The target is a thioredoxin-dependent peroxiredoxin, one of a family of enzymes that break down peroxides, and the chain shown may be one domain of it.

Target sequence: MKNTQETIALPDFDVALVKNDIQSSVNLSTLIQDSGRGLVLYFYPKDNTQGCSVQAVDFSHLKEQFENKGYQIIGVSRDGVKSHQSFITKKSLDIPLISDPDEKLCQYFDVIKEKMMYGKTHLGVVRSTFVFDNSGQMTASYRNVKAKEHAEKLLETL

The site is rich in positive charge. The target's K46, R78, K115, K120, R127, K146 and K148 all lie in or around it, with E149 as a lone acid. Between them are less charged surfaces: M117 and Y118, H122, and the stretch T49, Q50, G51 and C52, where a loop runs into a helix.

The binder is a 92-residue minibinder.

Starting binder: FENIERLFRDITRKQRRLRRLKRRRQQQQNNDEDDEEIEELEDELIELKDDAQEFLEFLIEEEEENGGGGSEELKEFKRQYRELQYIVFPIL

Computed backbone of the complex, before any changes:
């Protein structure tokens, strides 16, 4: 995976965070400040698909290792809160997920692109990961990543 | 419709190829190119299944916004895709 070396500031708007069955409205900069930990913010197309499930389960399994390196992990998709609650329960995920049905966060990070499938196009989320340090500064950006082994490969870079 | 059928055939062909390569590896008849192809096919199949599911859901939403029920062809493809998902996932 290739670091695009972008620098994107964390947004000043609140996002809908789902952790277990609890939904809350959070500011990502404040979340970093309050925890003193950096953030791995990853974007995925859709809850419950095979690749998105592999990615989320892998991040969840490696959560403690990311935390030992000073990072918390949050996934983002355009699915609703209820979908995230079901996804977390069904896959026993230990990471929180942001519900972005209005695409506000996805558009802020420019992760929605045209996807072509056999001559027909639609807009979809491109699997991407952004890393922020404990000051809230972006230190790595990965676009168009594959779900398989992504969490493990990312951990090796930190 | 035709794009959906091509997608289904492409997934099935790649899965069949992957199973043959894994059988060769289990029988210790594989080579370095076979091992590289296994990794590539596994990556491709995971992403292709995700893309297929996203594409199917886009088609359903488009059909519903135009005030119709899903076409019988789309319902059949959705059934076949769900069946393929269950068959392929335990292998990947």

Its first helix meets the target's Y118 and M117 through N3, R6, L7 and D10. Its second helix, from about E39 to E62, supplies most of the other contacts, many of them acidic. The end of the chain lies near Q50. All the structures here are modelled, and every shift in binding is a computed prediction, not a measurement.

Start at the beginning of the second helix, where the binder's E39 forms a salt bridge with the target's K148 but sits close to the like-charged E149. What does E39F do? The predicted effect is neutral, so the starting binder remains the best design so far. F39 now rests against K148 and E149, and the binder's D43 also touches K148. Perhaps losing an attraction and a repulsion together roughly evens out.

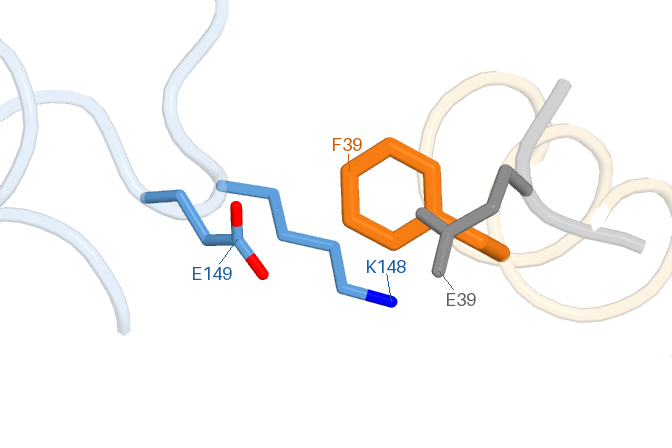
Close-up of E39F with the target's K148 and E149; the old side chain is gray, the new one orange and the target's residues blue. The close-ups each come from a single predicted structure, whose polar contacts are dashed; only those that persist from model to model count as bonds in the text.

Further along that helix, the binder's F55 lies against the target's M117, K120 and H122. Can a smaller greasy residue, F55I, do the same job? The design ranks lower and is dropped. The model no longer places this binder reliably, so there are no new contacts to read. Isoleucine is smaller and lacks the aromatic ring, which may be what this spot misses.

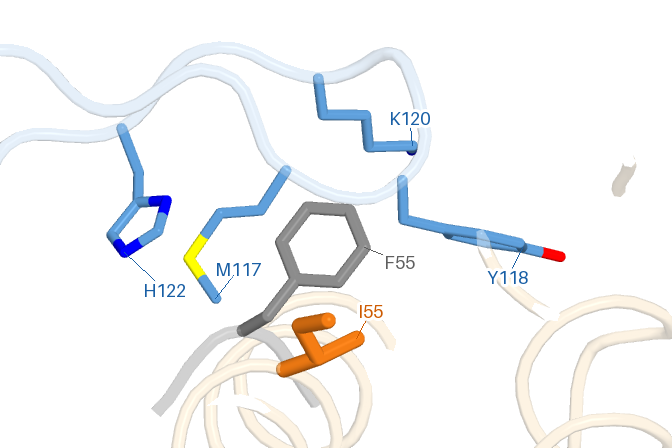
Close-up of F55I with the target's M117, Y118, K120 and H122.

On the first helix, the side chain of the binder's N3 hydrogen-bonds to the backbone of the target's Y118 and also touches that residue. What happens with N3D, which is similar in size but negatively charged? The design ranks level, and the best design so far stands. D3 still touches Y118, but the hydrogen bond is gone, which suggests that this bond counts for little in the prediction.

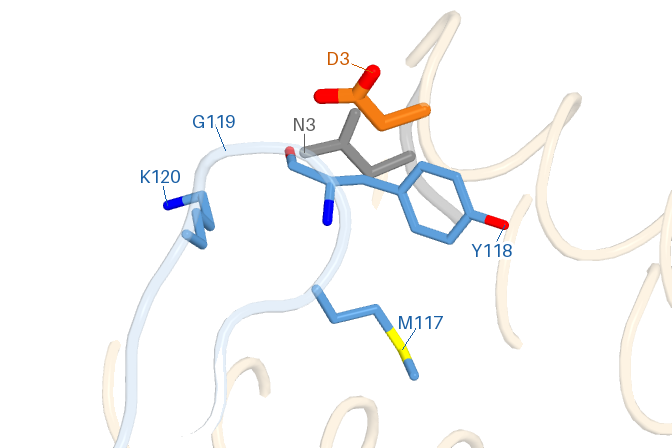
Close-up of N3D with the target's M117, Y118, G119 and K120.

The binder's D51, on the second helix, rests against the target's M117. Does D51E, with the same charge on a longer side chain, change anything? The modelled interaction gets neither stronger nor weaker, and the swap is not kept. E51 leaves M117 and forms a salt bridge with K115. The binder's E54 already pairs with K115, so a second acid there may add little.

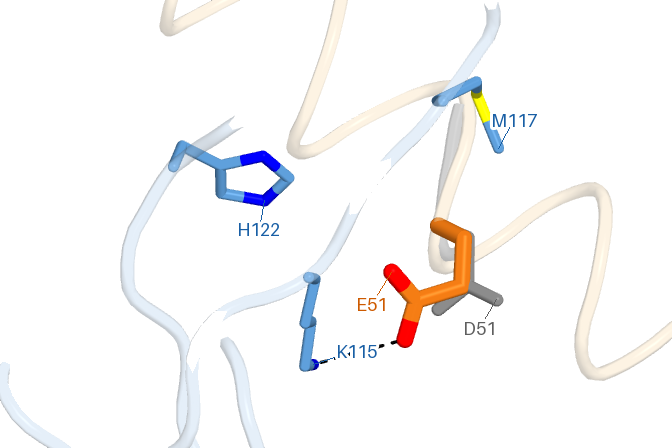
Close-up of D51E with the target's K115, M117 and H122.

Now two swaps at once: F55E, at the residue that touches M117, K120 and H122, and F89W, near the end of the chain, where F89 makes only slight contact with the target's Q50. Could an acid near K120 serve in place of the ring? This design comes out behind in the prediction and is set aside. The pose is again unreliable. A charged side chain is a poor stand-in for a greasy one against M117, though F89W may share the blame.

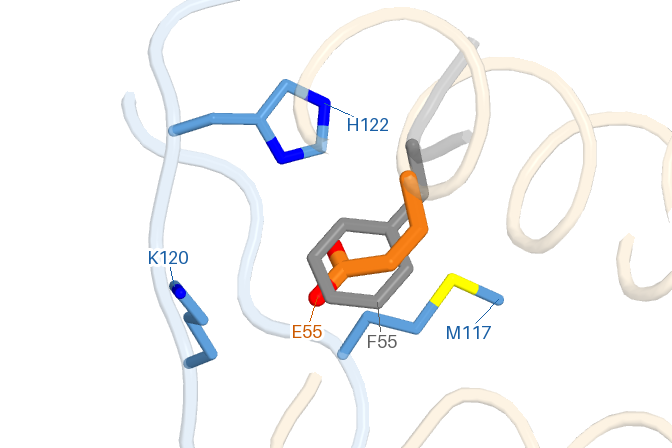
Close-up of F55E, with the variant laid onto the earlier design's pose, and the target's M117, K120 and H122.

The binder's E47 forms a salt bridge with the target's R127, touches K146 and hydrogen-bonds to the backbone of A147. Two residues on, K49 hydrogen-bonds to Q50. What follows from E47L together with K49R? The modelled interface deteriorates badly, and the best design so far is unchanged. No dependable pose remains. K49R keeps its positive charge while E47L gives up a negative one beside R127 and K146, so E47L is the likelier culprit, but the pair was never separated.

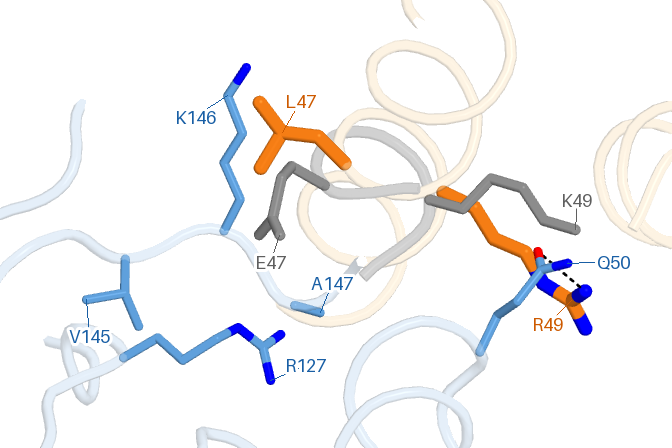
Close-up of E47L and K49R with the target's Q50, R127, V145, K146 and A147.

Does F55I fare differently when it is joined by A52G? The binder's A52 has only a glancing contact with M117, while F55 covers M117, K120 and H122. The predicted effect is negative, and neither swap is carried forward. The model is again unsure where the binder sits. F55I also ranked lower alone, which fits a need for the aromatic ring, and the share due to A52G can't be told.

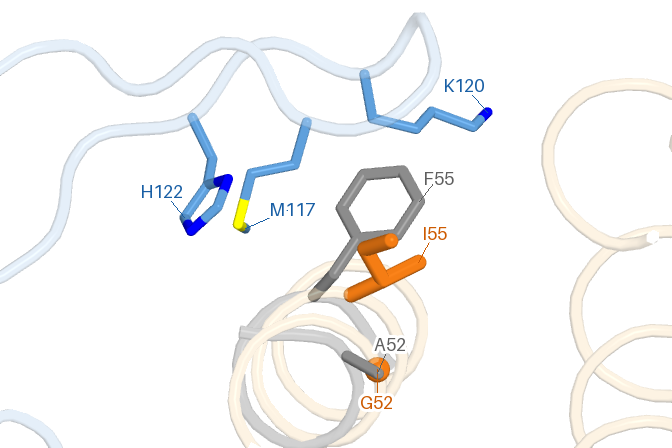
Close-up of F55I and A52G with the target's M117, K120 and H122.

The binder's last residue, L92, lies against the target's Q50. What does L92S do, trading a greasy side chain for a small polar one? The modelled interface improves, and this becomes the best design so far. S92 itself has only a slight contact, with K148. Elsewhere, the binder's E42 now touches K148 as well as pairing with it, the backbone of F89 hydrogen-bonds to Q50, and I91 reaches V54. Leucine may simply have been a poor match for polar Q50.

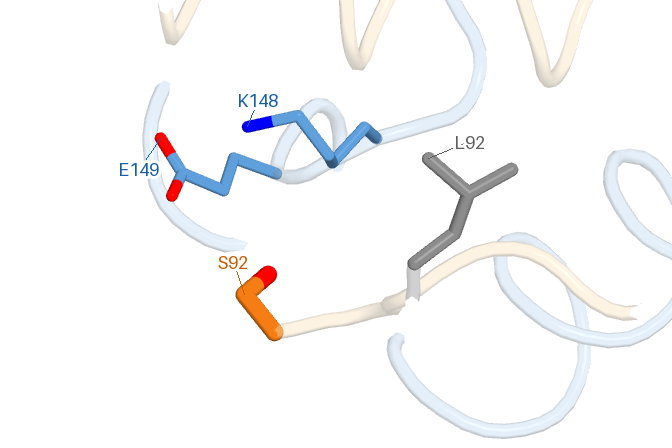
Close-up of L92S, with the old binder laid onto the new pose, and the target's K148 and E149.

With S92 in place, consider N3Y plus F89L. The binder's N3 still hydrogen-bonds to the backbone of Y118 and touches it, and the backbone of F89 hydrogen-bonds to Q50. Is a larger ring at one end and a smaller greasy residue at the other a gain? The design draws level, so neither swap is kept. Y3 touches Y118 and K120 without the old hydrogen bond, L89 keeps its backbone bond, and the binder's I46 moves from K148 to Q50 and G51. New contacts may be offsetting lost ones.

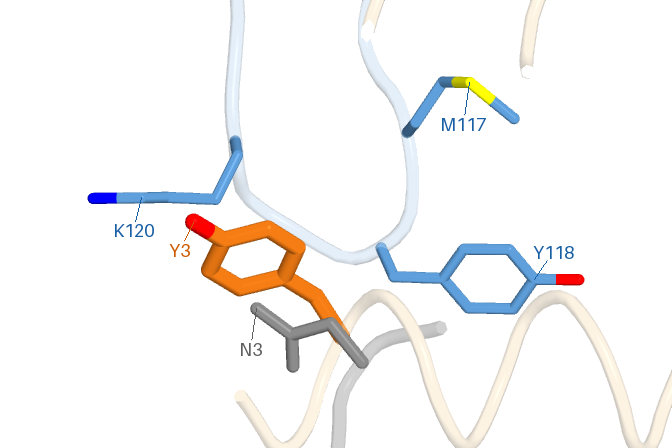
Close-up of N3Y with the target's M117, Y118 and K120.

Next come D10E and F89I. The binder's D10 hydrogen-bonds to the target's Y118, and F89 offers its backbone bond to Q50. Which way does the pair go? It comes out ahead in the prediction and becomes the best design so far. E10 has no lasting contact, while I89 keeps the backbone bond and now also touches Q50 with its side chain. The binder's E39 again pairs with K148, I91 touches K148, and E47 loses its contact with K146. The better fit at I89 may help, but nothing separates it from D10E.

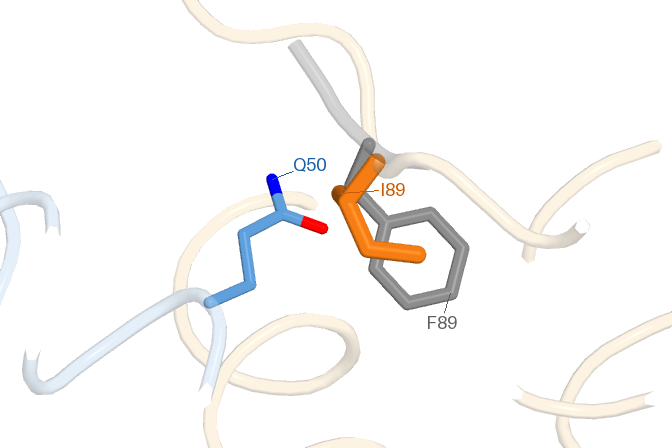
Close-up of F89I with the target's Q50.

The binder's E54 now touches the target's K46, forms salt bridges with R78 and K115, and hydrogen-bonds to H122. E39 pairs with K148, near E149. What if both acids go, through E39F and E54Q? This design ranks far lower and is rejected. F39 touches K148, and Q54 has only faint contacts with P45, K46 and K115. Two negative charges facing a positive surface are lost, a likely cause, though this design can't divide the damage between them.

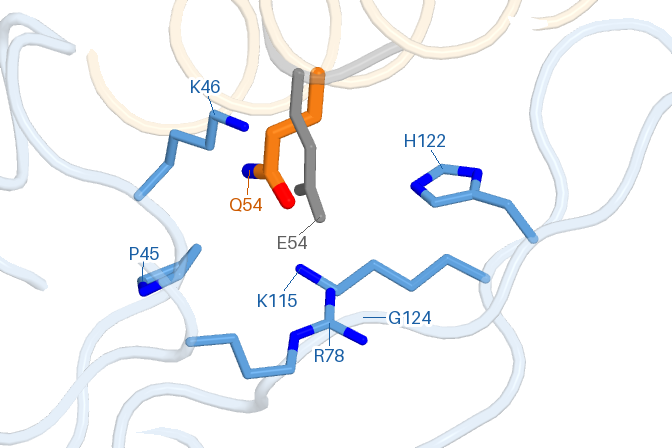
Close-up of E54Q with the target's P45, K46, R78, K115, H122 and G124.

What does E54Q do alone, at the same acid bridging R78 and K115? The modelled interaction gets weaker, and the best design so far keeps its glutamate. Q54 rests against P45, and both salt bridges are gone. Glutamine is nearly the same size as glutamate but uncharged, so the missing charge is the probable reason.

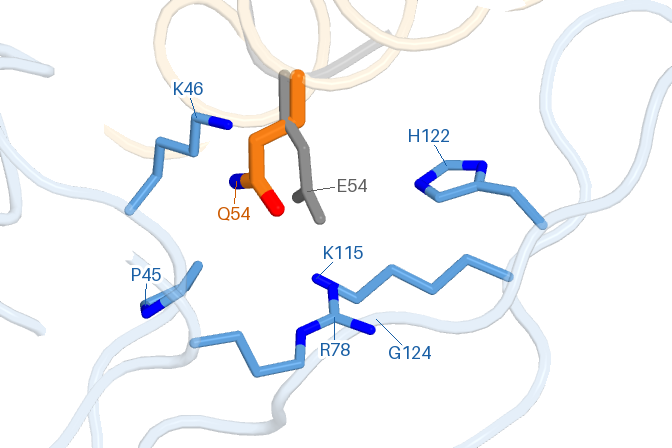
Close-up of E54Q, made alone, with the target's P45, K46, R78, K115, H122 and G124.

Back on the first helix, the binder's L7 sits against the target's M117 and Y118. Does L7I, the same size but differently branched, matter? The prediction hardly moves, and leucine stays. I7 touches the same two residues, which fits one greasy side chain replacing another of equal size.

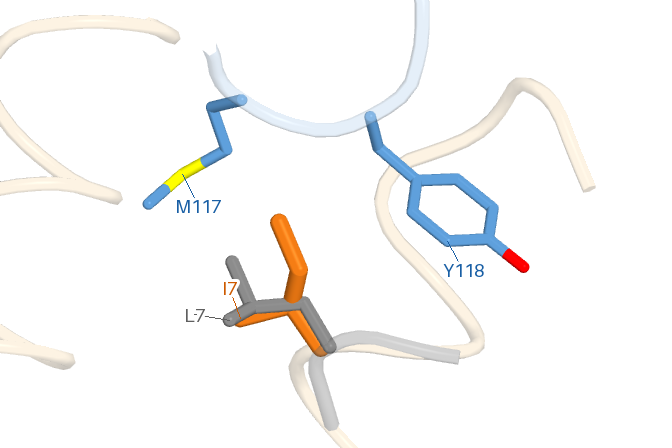
Close-up of L7I with the target's M117 and Y118.

Try R6M with I46L. In the best design so far, the binder's R6 has no lasting contact with the target, and I46 touches K148. Do two such modest swaps register? The design ranks higher and becomes the best design so far. M6 now lies against Y118, and L46 reaches both Q50 and K148. Extra contact from uncharged side chains is a plausible reason, but the two were only tried together.

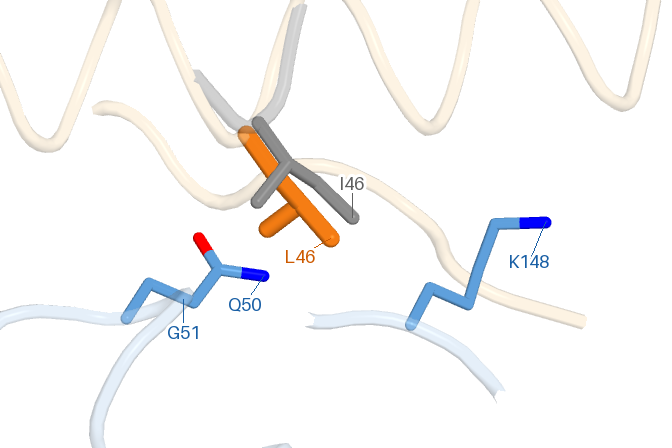
Close-up of I46L with the target's Q50, G51 and K148.

On this new background, what happens when L7I is paired with E54Q? The binder's L7 touches M117 and Y118, and E54 touches K46 and pairs with R78 and K115. The predicted effect is negative, and both swaps are dropped. I7 keeps both of its contacts, while Q54 keeps K46 but neither salt bridge. As L7I was neutral earlier, the lost charge at 54 is the likelier cause.

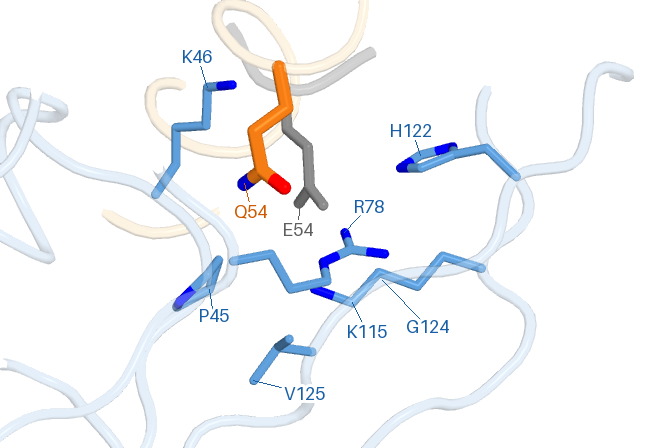
Close-up of E54Q, made with L7I, and the target's P45, K46, R78, K115, H122, G124 and V125.

Now pair E54Q with Q28N, in a binder loop where Q28 has no lasting contact with the target. E54 again starts with K46, R78 and K115. Does the company change the result? The design comes out behind, and the best design so far holds. N28 still meets nothing, and Q54 touches only P45, which again points to the lost charge.

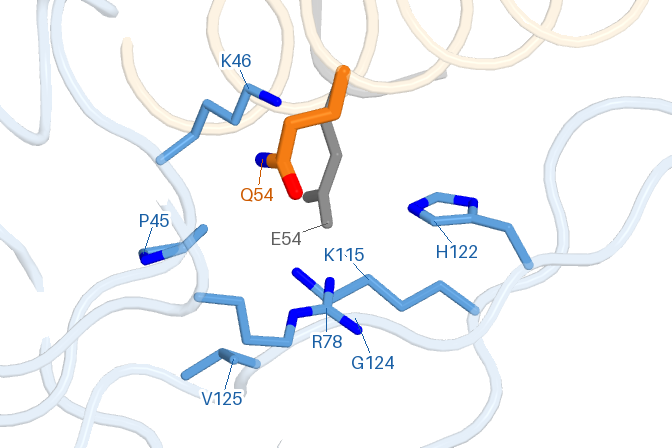
Close-up of E54Q, made with Q28N, and the target's P45, K46, R78, K115, H122, G124 and V125.

Finally, can N3Y make up for E54Q? The binder's N3 hydrogen-bonds to the backbone of Y118 and touches it, and E54 holds K46, R78 and K115 as before. The modelled interface deteriorates, and neither swap is kept. Y3 only grazes M117 and Y118, and Q54 touches K46 alone. The binder's L7 also loses M117 and Y118, and F55 loses K120. The missing charge at 54 probably contributes, but N3Y may too.

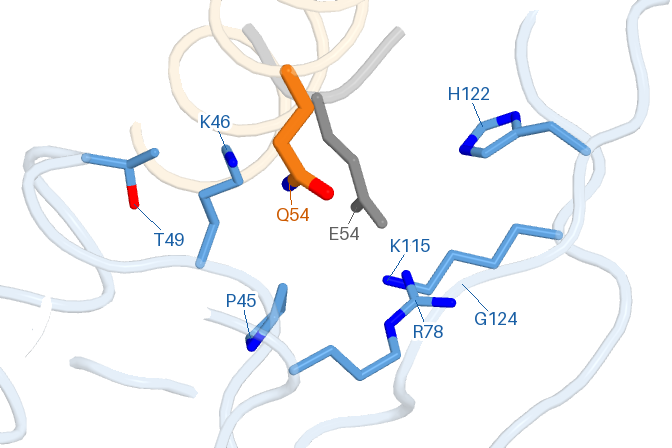
Close-up of E54Q, made with N3Y, and the target's P45, K46, T49, R78, K115, H122 and G124.

So which design is best overall? It is the one that brought in R6M and I46L, on top of L92S, D10E and F89I, and it ranks far above the starting binder in the prediction.

Final binder: FENIEMLFREITRKQRRLRRLKRRRQQQQNNDEDDEEIEELEDELLELKDDAQEFLEFLIEEEEENGGGGSEELKEFKRQYRELQYIVIPIS

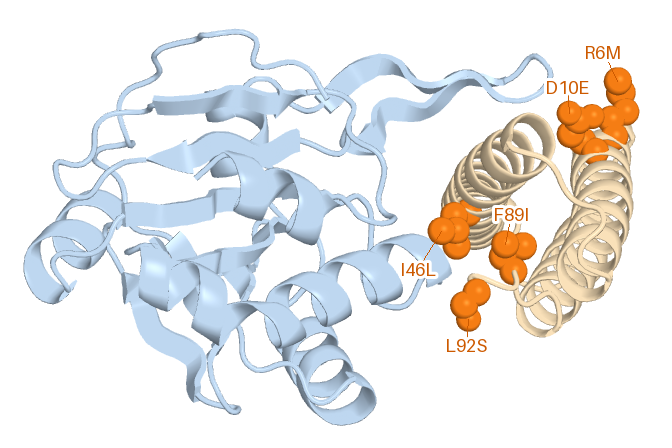
The whole final complex, with the target pale blue, the binder pale orange, and the side chains that differ from the start shown as orange spheres.

What, then, does this target want from a binder? Above all, the predictions favor acids on the second helix, facing its positive charges. E54 is the clearest case: every design with E54Q ranks lower, including the one where it is the only swap. E47, opposite R127, looks important too, though it was tested only alongside K49R. E39 is more forgiving, since E39F alone is neutral. The binder's D50, which pairs with R127 and hydrogen-bonds around T49 to C52, and E57, which pairs with K46, look useful in the model but were never tested.

At 55, beside M117 and K120, the predictions favor keeping phenylalanine: isoleucine ranks lower alone, and glutamate ranks lower in company. At 7, against M117 and Y118, a greasy residue is enough, and leucine and isoleucine serve equally. Position 3 tolerates change, at least while E54 is present.

Around Q50 and K148, leucine at 46 and isoleucine at 89 belong to designs that rank higher, as does methionine at 6 beside Y118, but each arrived with a partner, so its own share is uncertain. At 92, serine is favored over leucine. The main things to avoid are removing the acid at 54, replacing the ring at 55, and assuming that one more contact, or one more salt bridge, must improve the prediction.